A leucine stood out in this site, lying with two isoleucines among mostly polar and charged side chains. It sat on a strand of the target, a SipL SPOCS domain-containing protein from Clostridium, and the binder was an antibody Fv. All structures and rankings here came from computation, and none was measured.

Target sequence: MKDYNIAVNGLTASEKVSRNLRNIPHSKIEQSNILRLSYMPYEVSKILSVNIGISIKTFKKTKLDKGCKVNIIGFRNIDINYLASDSDKEVHELKYKIPFSTELSYNYNDIKVKNVYVPVDKLQLKILDPKQLILETRVYVAPVVL

Starting design: VH: QVQLQESGPGLVKPSETLSLTCTVSGFSVSNHGWHWVRQAPGKGLEWLGVIFDGEYIYYNTPFTSRLTISVDTSKNQFSLKLSSVTAADTAVYYCARTFFNKLDHWGQGTLVTVSS VL: EIVLTQSPDFQSVTPKEKVTITCRASQSVGNYLHWYQQKPDQSPKLLIKHATTLESGIPSRFSGSGSGTDFTLTINSLEAEDAATYYCQQTYSGPYTFGQGTKLEIK

Predicted starting complex, target first:
């Protein structure tokens, strides 16, 4: 029997995301990923919590004939605490670093990218079978420009 | 915008294989969940199976020996094959997408009749 | 397998009245219960997601309530275009079963 009371940390409320992104160019990345436990000795019985963090690998402006592009590469850093199928009751940890990339185009080329705002407003983690999980996220990516 | 469109023959002979394709636009079939659901005339909805993330497949139990779901990423399509059909397999067949655990986009449906 | 039982199977209703449709799950599905509307010769359309959340573009006369095993779809002031068959579906655990449907007709 699955328990849906999973603690999720690292989200930004959708209302706040909408306010912060008002009139700001952004990408929306809706993505599903299969997470495998193939190298772990334990099978998942119950997921207790999931934490998501964002790290940025690169963001790069490229000049075009008409405007520019900003390419962003980053990672969704996922920490999962779970109980195994055996009876030991110990909490086990899984860590995943899952890439994302996106590109935004601008009609003018005099922008300067200060940093990148990457809120996550939805996350769902579900057990497909004892050694496979499905992670679903909604992530927004907005270059902060001067 | 996501759009789904079923295609395939509307008439299939008994004992042959029913083959349908769902063409997807707006999202990659190698992501999300992609379902087949059918509805016999005058009857309710029957869930057939799903493929998640282009690789994890789960079939409804009565269909595990006859049903194959597959993906063609180059055409952005997913497909259904149902072998050894009988008149009981006559139905409207729908493809649908799952994201965040609900079926939020559906195709128009295609009627497949199994008849001699 | 999780069985969903809807009630009633069929209802003939007067316009502008309140309609209530129930769905009972054979075991808890949390909030992974969704409602669909299907008009004749059309594909199903998502109305209510996660038991209580109205899908974008759906009129506010529709609402959903419940969690666990007992769920309700309510139409507060029935319109003529609401004549359809309504299905609940659980997506808690595969197979992702549907209820048998509730057909609404206008008197």
């Amino acid at each position: 029997m699955k328990d849906y009371n999973i603690a999720v940390n690292g989200l930004t409320a959708s209302e706040k995301v909408s306010r912060n992104l008002r009139n700001i160019p952004h990408s929306k990345i809706e993505q599903s990923n299969i997470l495998r436990l193939s190298y772990m000795p334990y099978e998942v019985s119950k997921i207790l919590s999931v934490n998501i963090g964002i790290s940025i690998k690169t963001f790069k402006k490229t000049k075009l004939d008409k405007g520019c592009k900003v390419n962003i590469i980053g990672f969704r850093n996922i920490d999962i605490n779970y109980l195994a199928s055996d009876s030991d009751k110990e909490v086990h940890e899984l860590k995943y670093k899952i890439p994302f990339s996106t590109e935004l185009s601008y009609n003018y080329n005099d922008i300067k990218v200060k940093n990148v705002y990457v809120p996550v407003d939805k996350l769902q983690l579900k057990i497909l079978d004892p050694k496979q999980l499905i992670l679903e996220t909604r992530v927004y990516v907005a270059p902060v420009v001067l | 915008q996501v759009q789904l469109q079923e295609s395939g023959p509307g008439l299939v002979k008994p004992s042959e294989t029913l083959s349908l394709t769902c063409t997807v636009s707006g999202f990659s079939v190698s992501n999300h969940g992609w379902h087949w659901v059918r509805q016999a005339p005058g009857k309710g909805l029957e869930w057939l199976g799903v493929i998640f993330d282009g690789e994890y497949i789960y079939y409804n139990t009565p269909f595990t020996s006859r049903l194959t779901i597959s993906v063609d990423t180059s055409k952005n399509q997913f497909s259904l094959k149902l072998s050894s059909v009988t008149a009981a397999d006559t139905a409207v067949y729908y493809c649908a997408r799952t994201f965040f655990n609900k079926l939020d986009h559906w195709g128009q449906g295609t009627l497949v009749t199994v008849s001699s | 397998e999780i069985v969903l039982t809807q009630s009633p199977d069929f209802q003939s209703v007067t316009p502008k009245e309140k309609v209530t449709i129930t769905c009972r799950a054979s075991q808890s599905v949390g909030n992974y219960l969704h409602w669909y509307q299907q008009k004749p010769d059309q594909s199903p359309k998502l109305l209510i997601k996660h038991a209580t959340t109205l899908e974008s573009g759906i009129p506010s006369r529709f609402s959903g309530s419940g969690s666990g095993t007992d769920f309700t779809l309510t139409i507060n002031s029935l319109e003529a275009e609401d004549a359809a068959t309504y299905y609940c579906q659980q997506t808690y655990s595969g197979p992702y079963t549907f209820g048998q449907g509730t057909k609404l007709e206008i008197k």

Binder residues are marked heavy or light and numbered sequentially along each chain, rather than by an antibody convention. Each trial was made from and compared with the reference, the best design so far, which at first was the starting design.

## Trial 1: heavy Y56N

Heavy Y56, in CDR-H2, lay against target I34, L128 and Q132. Replacing it with asparagine was strongly disfavored by the calculation. The variant had no reliable pose, but a short polar amide probably could not cover the nonpolar surface that the ring had covered.

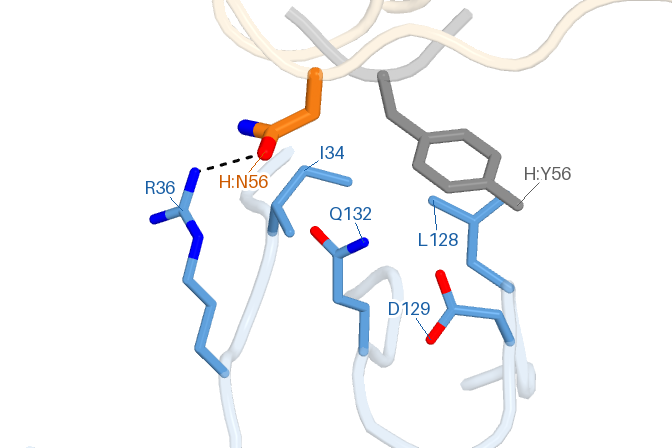
Heavy Y56N near target I34, L128 and Q132, with the old side chain in gray, the new one in orange and target residues in blue. Throughout, dashed lines are the polar contacts of just the one model drawn; the text goes by what most predictions agree on, which may be fewer bonds.

## Trial 2: heavy D53F

Phenylalanine replaced heavy D53, a CDR-H2 residue that touched target N33 and I34 and hydrogen-bonded to the I34 backbone. The variant ranked far worse and could not be placed with confidence. The ring could not supply that bond and may also have crowded the strand.

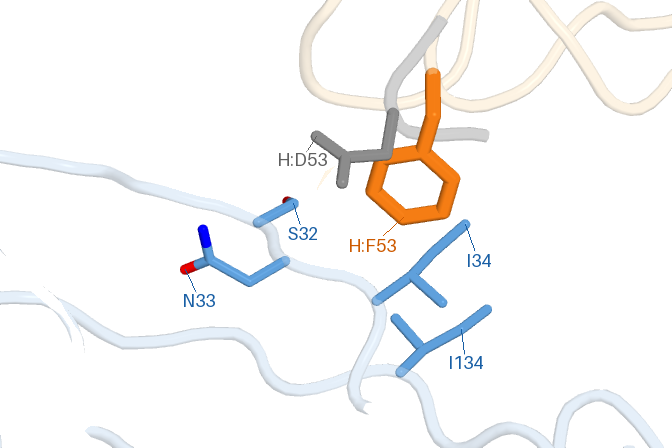
Heavy D53F beside target S32, N33 and I34.

## Trial 3: heavy F99A/F100L

Two CDR-H3 rings were replaced together. Heavy F99 had contacted target E30 and E136, while heavy F100 had rested on target K122, L123, Q124, E136 and T137, with its backbone hydrogen-bonded to E136. The calculation strongly disfavored the pair. No dependable structure emerged; lost packing was a plausible cause, though neither substitution could be blamed alone.

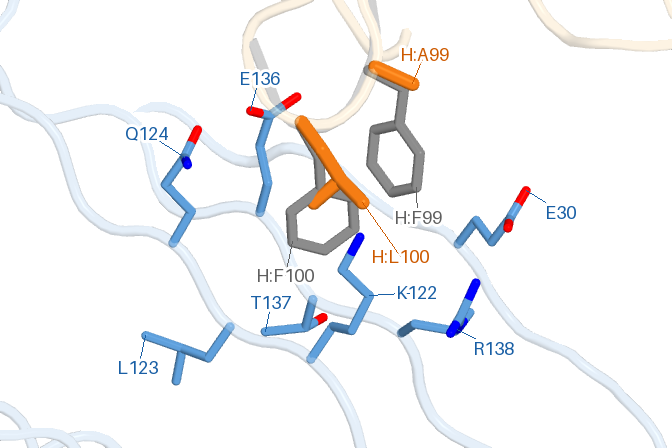
Heavy F99A/F100L laid onto the reference pose, with target E30, K122, Q124 and E136.

## Trial 4: heavy F52V

Valine took the place of heavy F52, whose CDR-H2 ring met target L128 and I134. This design ranked worse, and its position on the target was uncertain. Valine kept the nonpolar character but probably lacked the reach to span both residues.

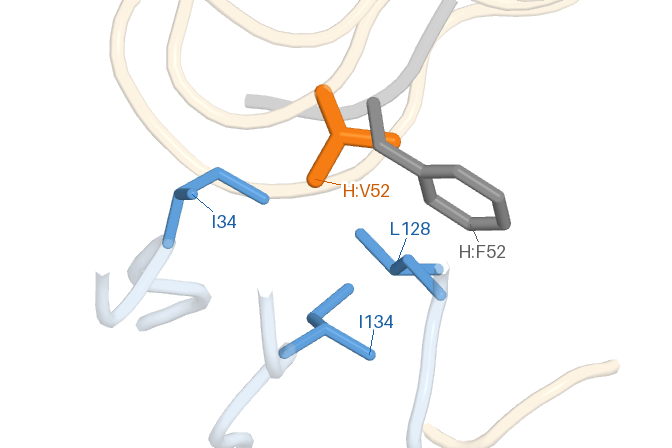
Heavy F52V with target I34, L128 and I134.

## Trial 5: heavy F99G

This substitution removed the heavy F99 side chain that lay against target E30 and E136. The result ranked far worse, with no trustworthy pose. Glycine may have left a gap at the interface, made CDR-H3 too flexible, or both.

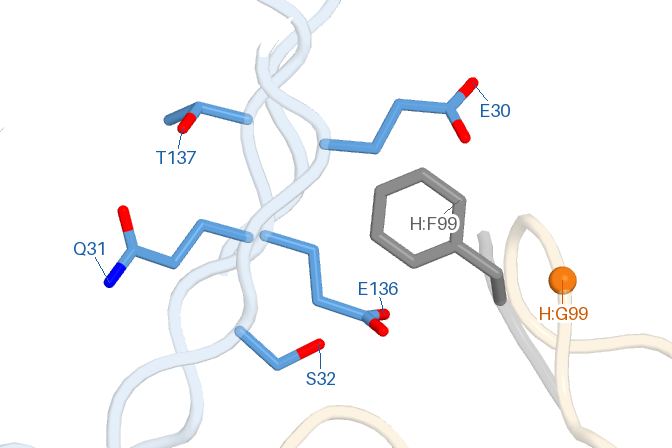
Heavy F99G laid onto the reference pose, near target E30 and E136.

## Trial 6: heavy Y56F

Heavy Y56 lost only its hydroxyl, keeping the ring that contacted target I34, L128 and Q132. The change was disfavored by the calculation, and no confident complex resulted. A polar role for the hydroxyl seemed possible, but the reference's contacts showed no hydrogen bond to explain the drop.

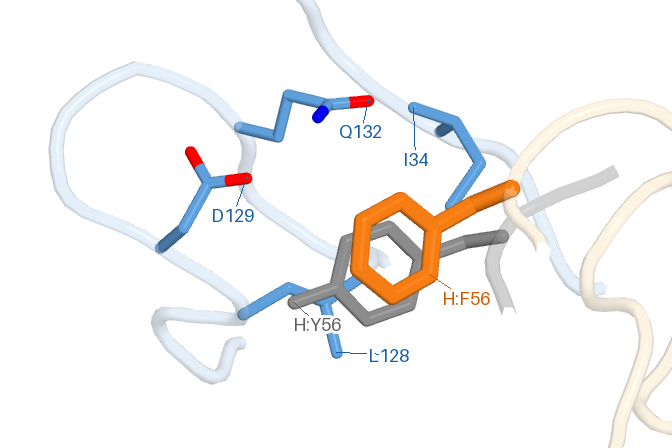
Heavy Y56F among target I34, L128, D129 and Q132.

## Trial 7: heavy D53Y/light Y32I

Tyrosine replaced heavy D53, the partner of the target I34 backbone, and isoleucine replaced light Y32, a CDR-L1 residue that grazed target Y4 and Q124. Together they ranked far worse and gave no reliable pose. The result agreed with trial 2 in suggesting that a ring fitted poorly at heavy 53, although the light substitution's share was unknown. The starting design remained the reference.

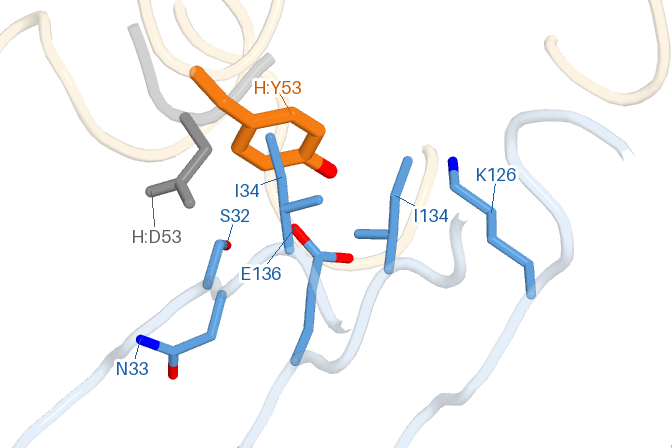
Heavy D53Y near target S32, N33 and I34.

## Trial 8: heavy F99L

Leucine was substituted for heavy F99, which touched target E30 and E136. The variant ranked better and became the reference.

Heavy L99 kept the contact with target E30 but not E136. Heavy F100 also stopped touching target L123, and light Y92 no longer packed against target K2, so the contacts did not explain the gain. Set beside the glycine and alanine variants, the result suggested that this position needed nonpolar bulk, with leucine perhaps fitting more easily than a rigid ring.

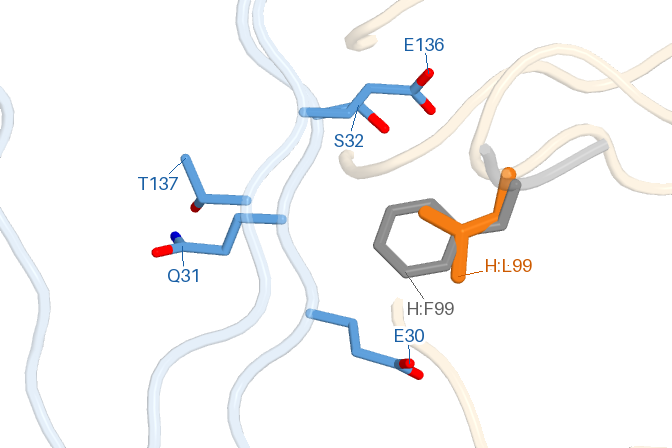
Heavy F99L with target E30, S32 and E136.

## Trial 9: heavy D53N

Heavy D53, which had met target N33 and I34 in the starting design, was changed to its neutral amide counterpart. The calculation favored the substitution, and it was carried forward with heavy F99L.

Heavy N53 hydrogen-bonded to both the backbone and side chain of target S32 and lay against S32 and I34. Nearby, heavy N31 gained a hydrogen bond to target S32, heavy E55 came against target I34, and heavy Y56 bonded to the target L128 backbone. Unlike the rings tried here, asparagine preserved aspartate's size. It probably suited the strand because it could donate hydrogen bonds as well as accept them, without burying a charge.

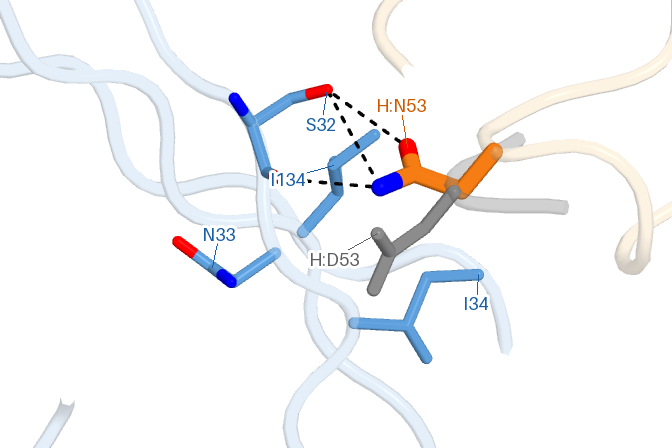
Heavy D53N beside target S32, N33 and I34.

## Trial 10: heavy F100P

Proline replaced heavy F100, which in this reference contacted target K122, Q124, E136, T137 and R138 and bonded to E136 through its own backbone. The design ranked far worse and had no credible placement. Proline removed both the aromatic ring and the backbone amide hydrogen, so it probably disrupted packing and hydrogen bonding together.

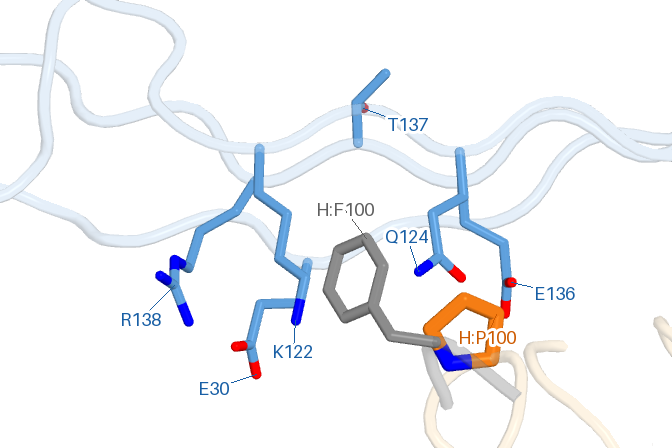
Heavy F100P laid onto the reference pose, with target K122, Q124, E136, T137 and R138.

## Trial 11: light G30I

Light G30, in CDR-L1, only brushed target Y4 before it was changed to isoleucine. The ranking was essentially unchanged, and the reference was kept. Light I30 did pack against target Y4, but added contact with this possibly mobile terminal loop seemed to count for little.

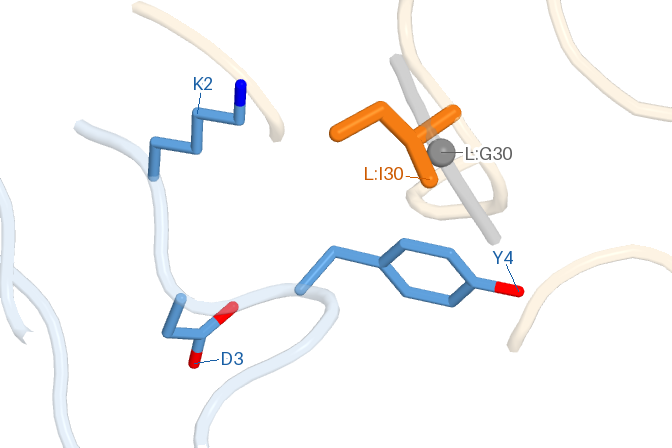
Light G30I near target K2, D3 and Y4.

## Trial 12: heavy F52D/N101S

Aspartate replaced heavy F52 over target L128 and I134, while serine replaced heavy N101, which hydrogen-bonded from CDR-H3 to target Q124 and K126. This combination was strongly disfavored by the calculation, and its pose was unresolved. A charge against nonpolar side chains was a likely cost, consistent with the need for the ring suggested by trial 4, but the two effects were not separated.

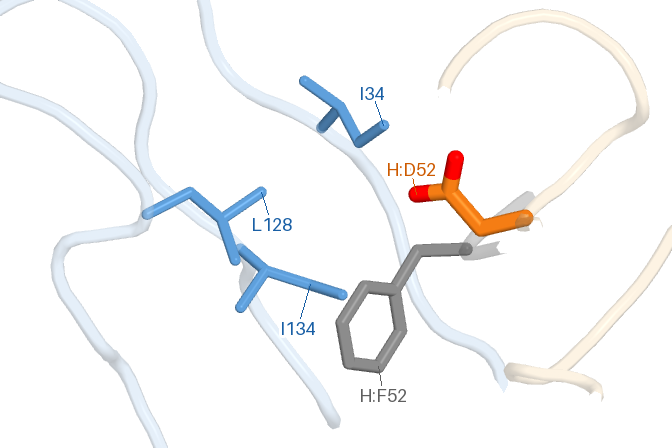
Heavy F52D laid onto the reference pose, with target I34, L128 and I134.

## Trial 13: light G30S

Serine was tried in place of light G30, at its faint contact with target Y4. The variant ranked about the same and was not carried forward. Light S30 made no consistent target contact, and light Y32 lost its packing against target Y4. As with isoleucine, the calculation appeared indifferent to this position.

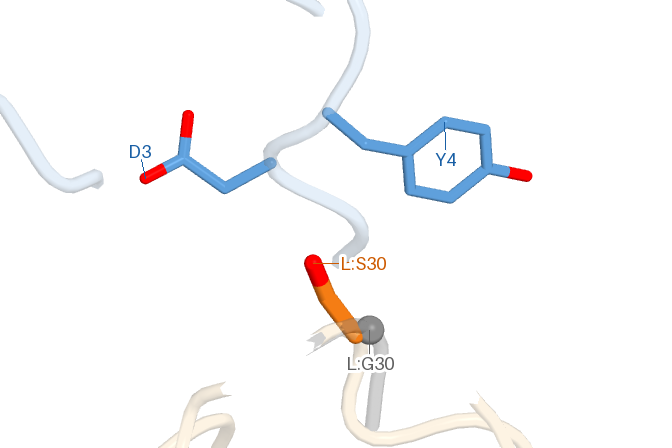
Light G30S beside target D3 and Y4.

## Trial 14: heavy N101L/light G94Q

Leucine replaced heavy N101, the hydrogen-bond partner of target Q124 and K126, and glutamine replaced light G94, a CDR-L3 residue with no lasting target contact. The pair was favored by the calculation and became the reference.

Heavy L101 rested against target K126, while light Q94 just reached target L128. Heavy Y56 gained contact with target R36, and heavy Y58 met target L128 and hydrogen-bonded to D129. Heavy N31, however, lost its contact with target Q31 and hydrogen bonds to the E30 backbone and to S32. Leucine may have suited the lysine's hydrocarbon stem, and the binder may have settled closer to target L128, but neither substitution was tested alone.

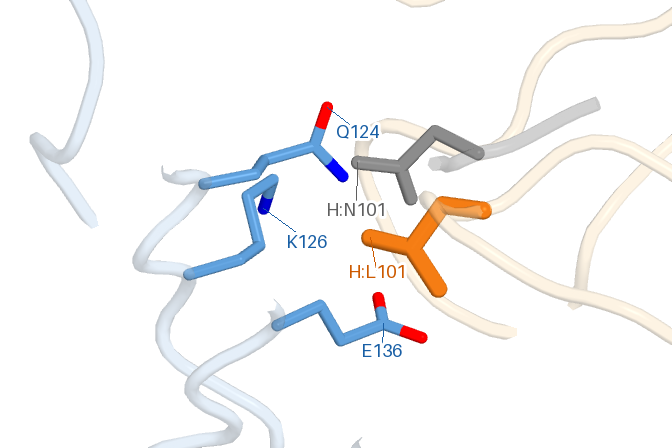
Heavy N101L with target Q124, K126 and E136.

## The resulting design

The best design carried heavy D53N/F99L/N101L and light G94Q. It ranked far better than the start, and its interface was predicted with confidence.

Final design: VH: QVQLQESGPGLVKPSETLSLTCTVSGFSVSNHGWHWVRQAPGKGLEWLGVIFNGEYIYYNTPFTSRLTISVDTSKNQFSLKLSSVTAADTAVYYCARTLFLKLDHWGQGTLVTVSS VL: EIVLTQSPDFQSVTPKEKVTITCRASQSVGNYLHWYQQKPDQSPKLLIKHATTLESGIPSRFSGSGSGTDFTLTINSLEAEDAATYYCQQTYSQPYTFGQGTKLEIK

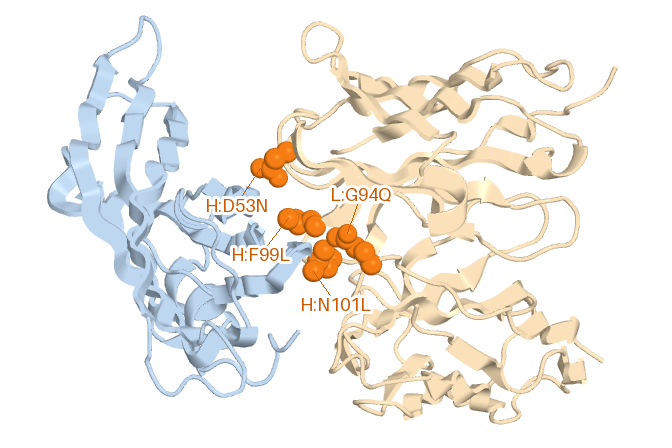
The whole final complex, with the target in pale blue, the binder in pale orange and side chains that differ from the start as orange spheres.

## What the predictions favored

The predictions favored aromatic cover for target L128, I34 and I134, supplied by phenylalanine at heavy 52 and tyrosine, hydroxyl included, at heavy 56. Beside target S32, they preferred a small neutral amide at heavy 53. In CDR-H3, they favored leucine at heavy 99 against target E30, and phenylalanine at heavy 100, whose backbone bonded to target Q124 and E136 in the final model. Leucine at heavy 101 was supported only in combination with glutamine at light 94.

Heavy N31, H32 and Y58 and light Y32, H50 and Y92 also contacted the target in the final model, but none was varied alone. Neither side chain tried at light 30 brought a predicted benefit. The changes to avoid, by these rankings, were rings at heavy 53, smaller side chains at heavy 52 or 56, glycine at heavy 99, proline at heavy 100 and, less certainly, a charge facing target L128 and I134.